# A helical minibinder against a DUF2383 domain

A phenylalanine sits on a loop of the target, beside a helical surface rich in glycine and methionine. The target is a DUF2383 domain-containing protein from Mycoplasmatota, and the binder is a 65-residue miniprotein with three helices. Every structure and every effect on binding here is computed, not measured.

Target sequence: MAENKNALDELNKGCTIGIEAINSLMNKVNNHELKNTLEKLLKIYDKIEDKIHVQYNKYSGEEPHEIGSFEKVMTNYMSNMKTMMDHTDSKIVEVILQGINMGIIEGRKIINNKKIDKAVEKLLKEFIDDQEKIIEDLKKYL

Starting binder: MSLSLIAAGLAFALKVIVTFGLDDDDDDDDDTDEKITEIAKDFQKYFGDDVSDDDVDAAIEFALQ

Backbone model:
């Protein structure tokens, strides 16, 4: 019971943080096709968050607790982002891939080690599967 | 080291700031480490009990890779 709500809460907040981190880089991406790929990743997070809210409500009758204005934290520290000379898109993708892989690893650890309902497991698997597909699309921009 | 998905997200956000958002012209590594720690503690203020001191340490370690 508690592990199901904890997993959903973690995934929801992790997705929100990931969205804001990616948004902080979006206007610095040069390649238009890479921008489109990152927008697909943002849509994956939005879709997963919607499904999390539905599932969380079944356990608690409430919405998940939202984090505050994390957008402002990212804006504050990224407002003076330096123009990188070469390989800005490549470095952006490198960092995003590192973040995606960490999320996949930790999501898999929950599936393997926590006592969670099949519905929650399915959500985590969908999160992992969708991100693995985006990894393949991102590799060509390294 | 095992992270929560919240801590994984924060580690990613910190890596973004460290890689793209900081002025790294100085040779003084101690000032850079202090700035990174300050940012990670600023993250911790936003999440309270959701983010432990161990989570902060792990996020810093990841960002410095």
């Amino acid at each position: 019971m508690a592990e199901n709500k904890n997993a959903l809460d973690e995934l929801n907040k992790g997705c929100t943080i990931g969205i804001e981190a990616i948004n902080s880089l979006m206007n610095k991406v040069n390649n238009h096709e890479l921008k489109n790929t990152l927008e697909k990743l943002l849509k994956i997070y939005d879709k997963i968050e919607d499904k999390i809210h539905v599932q969380y409500n079944k356990y608690s009758g409430e919405e998940p607790h939202e984090i505050g204005s994390f957008e402002k934290v990212m804006t504050n520290y990224m407002s003076n982002m330096k123009t990188m000379m070469d390989h800005t898109d490549s470095k952006i993708v490198e960092v995003i891939l590192q973040g995606i892989n960490m999320g996949i690893i930790e999501g898999r650890k929950i599936i393997n080690n926590k006592k969670i309902d099949k519905a929650v497991e399915k959500l985590l698997k969908e999160f992992i599967d969708d991100q693995e597909k985006i990894i393949e699309d991102l590799k060509k921009y390294l | 080291m095992s992270l929560s998905l919240i801590a994984a997200g924060l580690a990613f956000a910190l890596k973004v700031i460290v890689t793209f958002g900081l002025d790294d012209d100085d040779d003084d590594d101690d000032d850079t480490d202090e700035k990174i720690t300050e940012i990670a503690k600023d993250f911790q203020k936003y999440f309270g009990d959701d983010v432990s001191d161990d989570d902060v340490d792990a996020a810093i370690e990841f960002a410095l890779q």

Each step edits the parent, the best design so far. Edited residues are always the binder's, and the residues they touch are the target's.

## The two ends of the first helix

Step 1 combines Phe20Arg and Asp24Leu. Phe20, on the binder's first helix, lies among target Leu25, Met78, Met81, Met84, Lys91, Ile92 and Val95, while loop residue Asp24 only grazes Lys82. This form is predicted to grip the target far less tightly. No reliable bound arrangement emerges. Placing a charge in such a greasy pocket is the likelier cause, though the edits are not separated.

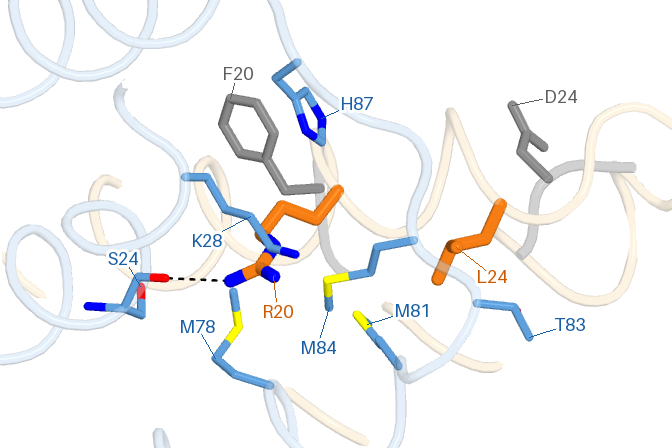
Phe20Arg and Asp24Leu near target Met78, Met81 and Met84, with old side chains gray, new ones orange and target residues blue. Throughout, dashed lines are the polar contacts of just the one model drawn; the discussion ignores those that don't recur across predictions.

Step 2 makes Ser4Lys and Phe20Tyr. Ser4 rests against target Glu10, and Phe20 fills the methionine-lined pocket. The complex is likely much looser than with the parent. Lys4 still meets Glu10. Tyr20 hydrogen-bonds to the backbone of target Ile92 and reaches His87, but gives up packing on Met84, Lys91 and Val95. The hydroxyl may force the ring out of its seat.

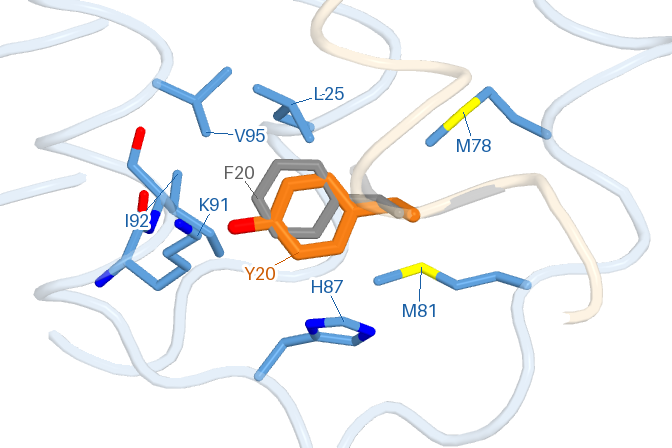
Phe20Tyr with target Leu25, Met78, Met81, His87 and Ile92.

Step 3 pairs Leu5Arg with Phe47Glu. Leu5, at the start of the first helix, touches target Glu10, Leu11, Gly103, Glu106 and Ile110. Phe47, on the second helix, covers target Ile17, Ile67 and Phe70. Against the parent, the variant loses heavily on predicted affinity. Arg5 keeps only the glutamates and loses the backbone hydrogen bond to Glu10, while Glu47 lets go of Ile17. Both edits put charge on hydrophobic surface, so either could be costly.

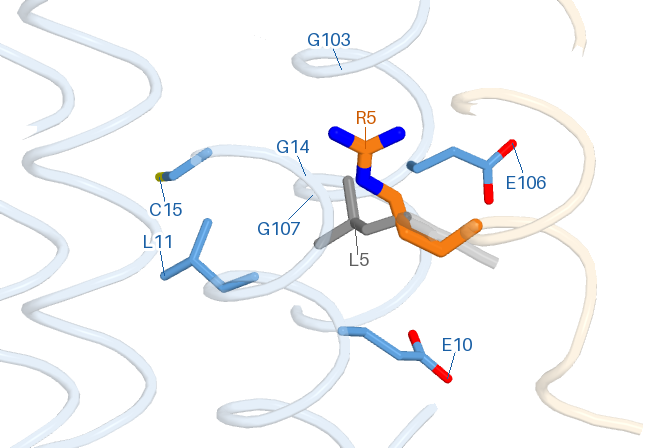
Leu5Arg with target Glu10, Leu11, Gly103 and Glu106.

## The central face and the flanking tyrosine

Step 4 makes Phe12Lys and Phe20Arg. Phe12 lies mid-helix against target Gly18, Ala21, Ile22, Val95, Ile96 and Gly99, and Phe20 occupies its pocket further along. The variant shows sharply reduced binding in the prediction. It finds no dependable placement, plausibly because both large nonpolar anchors become charged at once.

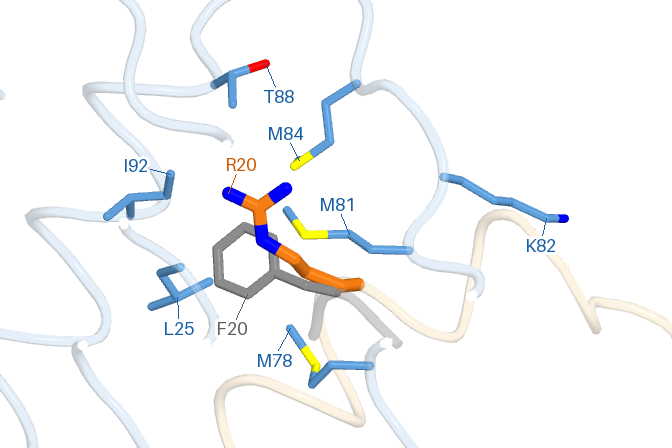
Phe20Arg, with the variant laid onto the earlier design's pose, near target Leu25, Met78, Met81 and Ile92.

Step 5 tries Phe12Tyr and Ile39Thr. Phe12 sits in the hollow around target Gly18 and Gly99, and Ile39, on the second helix, leans on target Tyr77. This form is expected to hold the target much less tightly. Thr39 still reaches Tyr77, but Tyr12 loses Gly18, Ile22 and Val95. The hollow may have no room for a hydroxyl, although the smaller, more polar threonine could share the cost.

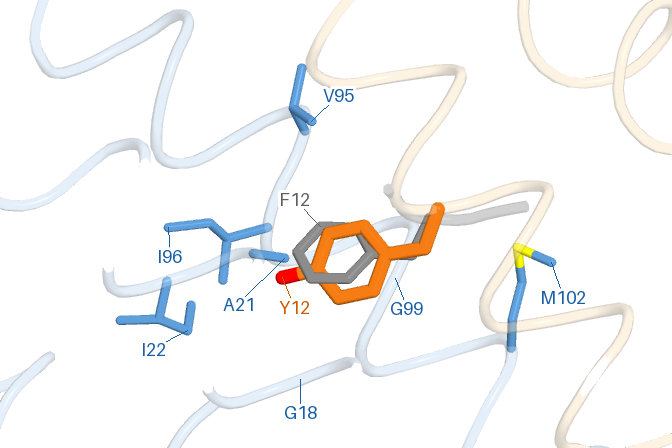
Phe12Tyr with target Gly18, Ala21, Ile22, Val95, Ile96 and Gly99.

Step 6 brings Leu3Ile and Phe20Pro. Leu3, ahead of the first helix, touches target Met102 and Glu106, and Phe20 spans the pocket from Leu25 to Val95. The modelled complex is likely far looser than the parent's. No trustworthy pose results. Proline removes both the ring and a backbone amide hydrogen that helices rely on, making it the stronger suspect.

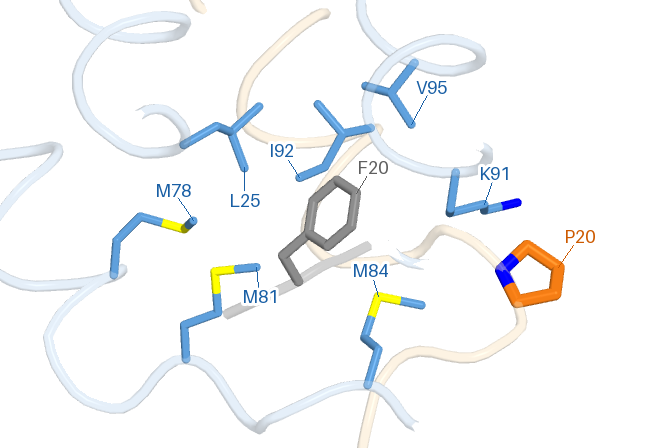
Phe20Pro, with the variant laid onto the earlier design's pose, near target Leu25, Met78, Met81 and Val95.

Step 7 makes Asp24Gln and Ile39Gln. Asp24 brushes target Lys82, and Ile39 lies against Tyr77. The variant loses to the parent on predicted affinity. Gln24 has no lasting contact, Gln39 stays on Tyr77, and binder Phe43 now joins it there. These contacts do not explain the loss well, though an amide may suit the ring less than isoleucine does.

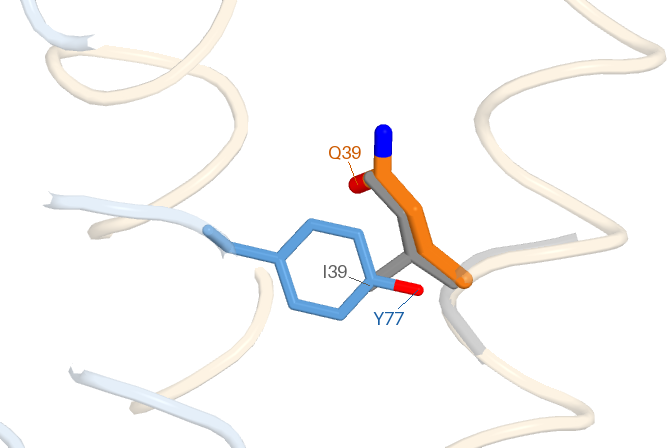
Ile39Gln beside target Tyr77.

Step 8 combines Leu10Pro and Ile17Leu, both on the first helix. Leu10 touches target Ile17 and Phe70, and the binder's own Ile17 touches Met74, Tyr77 and Met78. The variant shows greatly reduced computed binding. Its position on the target is unresolved. A proline inside the main binding helix probably does more harm than exchanging two similar aliphatic side chains.

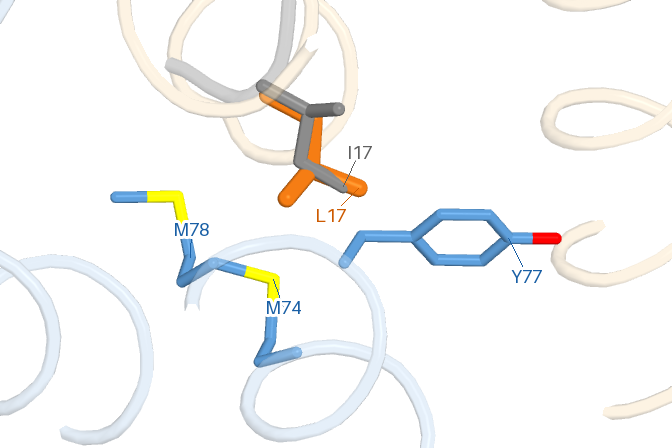
Binder Ile17Leu with target Met74, Tyr77 and Met78.

## The glycine-lined groove and the target loop

Step 9 makes Leu3Met, Leu5Phe and Gly9Asn. Leu3 touches target Met102 and Glu106, Leu5 lies between Leu11 and Ile110, and Gly9 hardly reaches target Ile17. This form is predicted to grip the target more tightly, and it becomes the parent.

Met3 keeps the same neighbours without the backbone hydrogen bond to Glu106. Phe5 keeps its backbone bond to Glu10 and trades Ile110 for Gly14, Cys15 and Phe127. Asn9 settles against target Gly14 and Ile17, and binder Lys15 gains a hydrogen bond to target Gln98. Glycines leave open space on a helix surface, and the larger side chains at 5 and 9 plausibly fill it, though no single edit can take the credit.

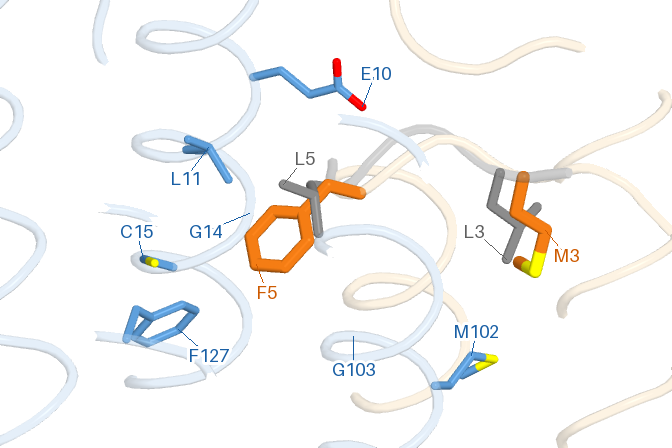
Leu5Phe and Leu3Met with target Leu11, Gly14, Cys15, Met102 and Phe127.

Step 10 pairs Ile17Leu with Tyr46Lys. Binder Ile17 meets target Met74, Tyr77 and Met78. Tyr46, on the second helix, touches Ser69 and Val73 and hydrogen-bonds to the Ser69 backbone. The complex is likely little different in strength from the parent's, so the parent stays. Leu17 retains only Met78, and Lys46 just skims Ser69. The lost contacts seem to matter little, and the tolerance of leucine here points to the proline in step 8.

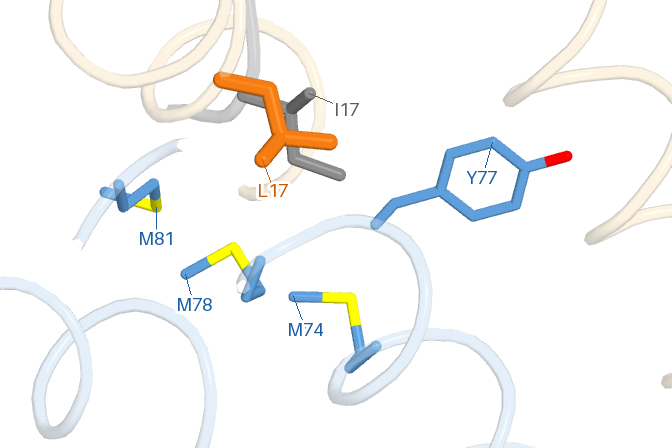
Binder Ile17Leu with target Met74, Tyr77, Met78 and Met81.

Step 11 makes Tyr46Gly and Phe47Leu. Tyr46 lies by target Ser69 and Val73, and Phe47 by target Ile17, Ile67 and Phe70. The variant roughly ties with the parent on predicted affinity and is not kept. Gly46 forms a backbone-to-backbone hydrogen bond with target Gly68, and Leu47 keeps the partners of the ring it replaces. Main-chain contact with the loop may make up for the missing tyrosine.

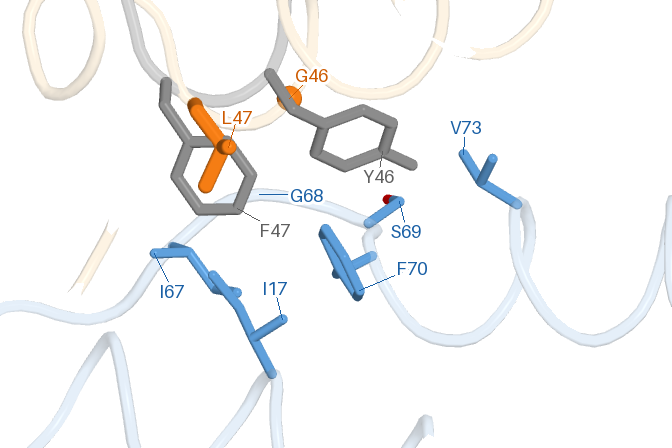
Phe47Leu and Tyr46Gly with target Ile17, Ile67, Gly68, Ser69 and Phe70.

## The pockets and their rims

Step 12 tries Phe20Leu and Ile39Glu. In this parent Phe20 touches target Leu25, Met78, Met81, Met85, Lys91, Ile92 and Val95, and Ile39 still leans on Tyr77. The variant shows a steep drop in predicted binding. No convincing complex forms. Leucine may underfill the pocket, and glutamate may be a poor partner for the tyrosine ring.

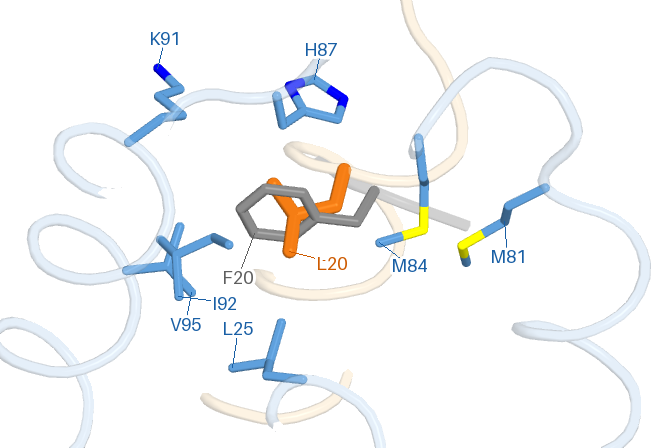
Phe20Leu with target Leu25, Met81, Ile92 and Val95.

Step 13 makes Ser4Asn, Ile6Val and Phe47Leu. Ser4 sits at the fringe of target Glu10 and Glu106, Ile6 touches Glu10 and Lys13, and Phe47 covers target Ile17, Ile67 and Phe70. This form is expected to grip about as tightly as the parent, which is retained. Asn4 rests on Glu10, Val6 loses Lys13, and Leu47 loses Phe70. These edge positions appear to tolerate modest changes.

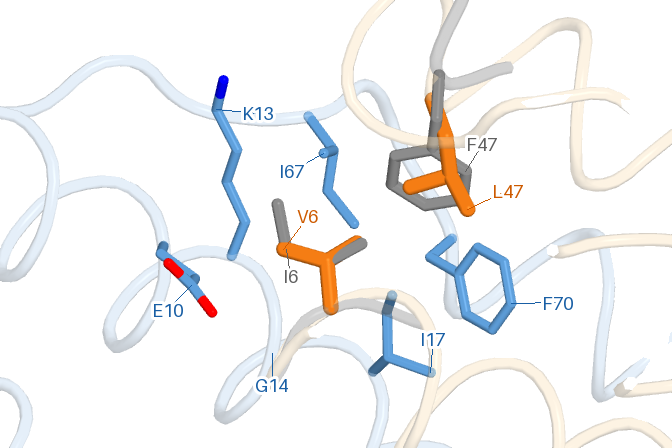
Ile6Val and Phe47Leu with target Glu10, Lys13, Ile17, Ile67 and Phe70.

Step 14 combines Phe5Ile and Ala13Glu. Phe5 reaches target Gly14, Cys15 and Phe127, and Ala13, mid-helix, touches Phe70. The complex is likely much looser than with the parent. Ile5 withdraws to Glu10, Glu106 and Ile110. Glu13 pushes against target Ile17 and Ala21, hydrogen-bonding to the Ala21 backbone, while binder Phe12 loses Gly18 and Ile22. An emptied pocket and a crowding carboxylate are both plausible causes.

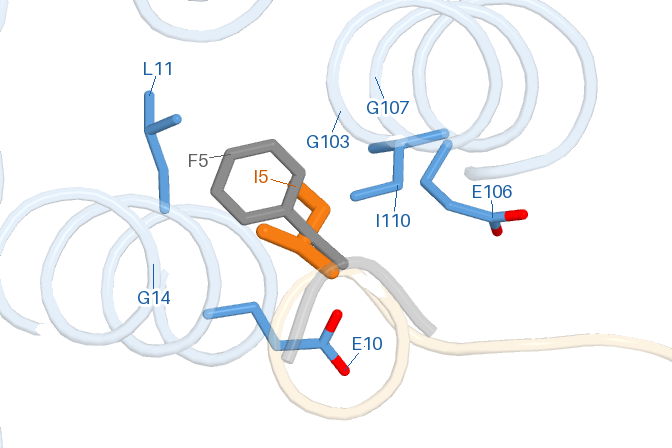
Phe5Ile with target Glu10, Leu11, Gly14, Glu106 and Ile110.

Step 15 makes Asn9Asp and Phe20Met. Asn9 lies on target Gly14 and Ile17, and Phe20 sits among the target's methionines. Against the parent, the variant loses by a wide margin on computed affinity. The prediction settles on no clear pose. Aspartate brings charge to a close-fitting nonpolar spot, and flexible methionine may not stand in for a flat ring.

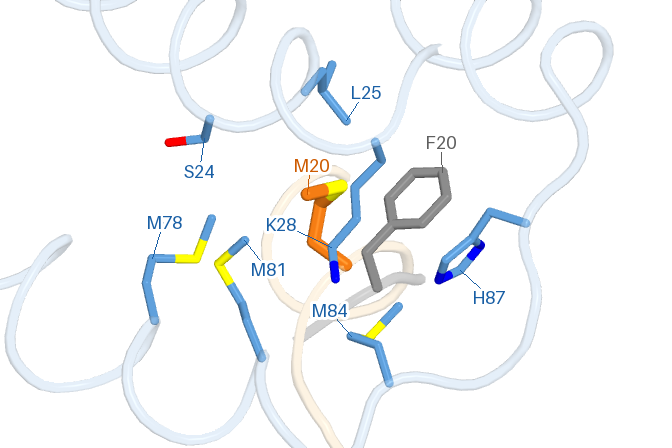
Phe20Met with target Leu25, Met78, Met81 and Met84.

## The second and third helices

Step 16 pairs Tyr46Gly with Phe62Arg. Tyr46 touches target Ser69 and Val73, and Phe62, on the third helix, touches Gln98 and Met102. The variant shows improved predicted binding and becomes the parent.

Gly46 makes a backbone-to-backbone hydrogen bond with Ser69, and Arg62 keeps only Met102. Binder Asp42 gains packing on target Val73 and Tyr77, and Asn9 reaches Gly18, while the bond from binder Lys15 to Gln98 disappears. Removing the tyrosine may let the second helix settle closer. Yet Tyr46Gly only tied when paired with Phe47Leu, so the gain belongs to this pair together.

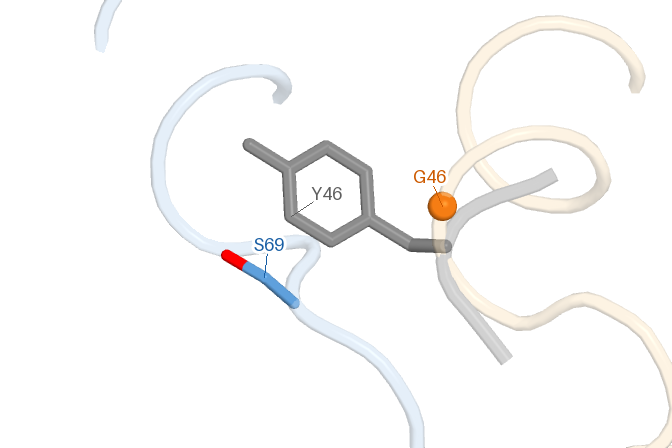
Tyr46Gly beside target Ser69, with the old binder laid onto the new pose.

Step 17 makes Thr19Asn, Lys41Asn and Phe47Leu. Thr19 touches target Lys91 and Val95, Lys41 has no regular partner, and Phe47 covers target Ile17, Ile67 and Phe70. This form is predicted to grip less tightly. Asn19 hydrogen-bonds to Lys91 and keeps Val95, Asn41 stays clear of the target, and Leu47 keeps the same neighbours. The new packing of binder Asn9 on Gly18 and Asp42 on Val73 is lost, suggesting a small shift whose source is unclear.

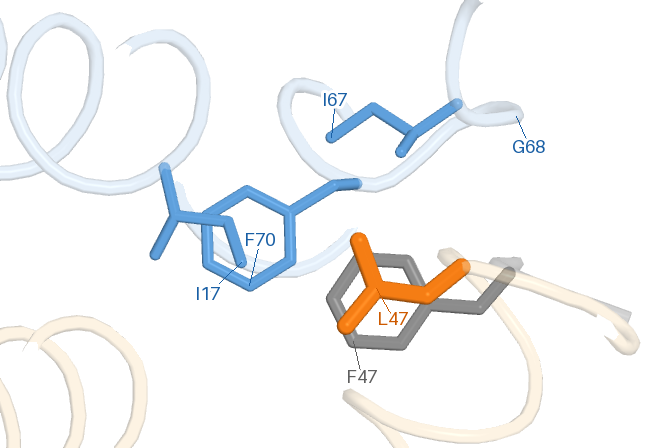
Phe47Leu with target Ile17, Ile67, Gly68 and Phe70.

Step 18 makes Ile17Val, Phe43Met and Phe47Leu. Binder Ile17 touches target Met74 and Tyr77, Phe43 spans Phe70, Val73 and Met74, and Phe47 sits alongside on Phe70, Ile67 and target Ile17. The complex is likely looser than the parent's. Val17 adds Met78 and Leu47 holds its contacts, but Met43 keeps only Phe70. Since Phe47Leu appeared in ties on an earlier parent, thinner cover at 43, or losing both rings together, may be responsible.

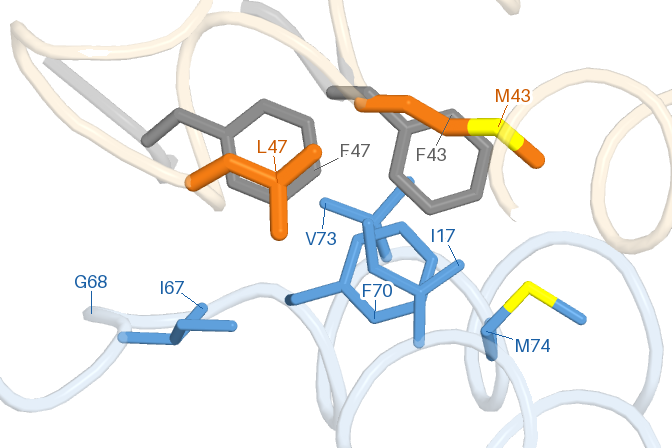
Phe47Leu and Phe43Met with target Ile67, Phe70, Val73 and Met74.

## What the target asks of a binder

The best design comes from step 16 and carries Leu3Met, Leu5Phe, Gly9Asn, Tyr46Gly and Phe62Arg. Its interface is modelled with confidence, and it is predicted to bind far better than the start.

Final binder: MSMSFIAANLAFALKVIVTFGLDDDDDDDDDTDEKITEIAKDFQKGFGDDVSDDDVDAAIERALQ

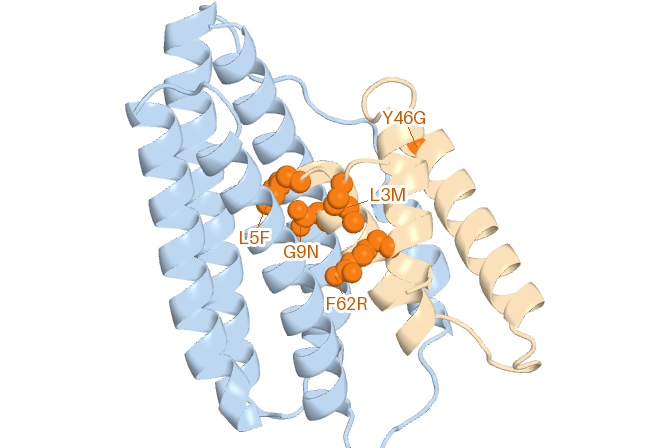
The whole final complex, target pale blue and binder pale orange, with side chains that differ from the start as orange spheres.

The predictions favor a first helix carrying phenylalanines at 5, 12 and 20. Phe5 reaches past target Gly14 to Cys15 and Phe127, Phe12 fills the hollow by Gly18 and Gly99, and Phe20 occupies the methionine-rich pocket. Every variant replacing one of these rings fares much worse, even with tyrosine, though always alongside another edit. Between them, the favored designs have neutral asparagine at 9, small alanine at 13 and an aliphatic residue at 17.

On the second helix, the predictions favor nonpolar cover for target Phe70, Val73 and Tyr77, supplied by Ile39, Phe43 and Phe47. Leucine at 47 is sometimes tolerated but appears in no improvement. Position 46 can be glycine, with its backbone bonded to the target loop, and peripheral position 62 accepts arginine. The changes to avoid are proline in the first helix, charge at the buried positions, and trading close nonpolar packing for an extra hydrogen bond.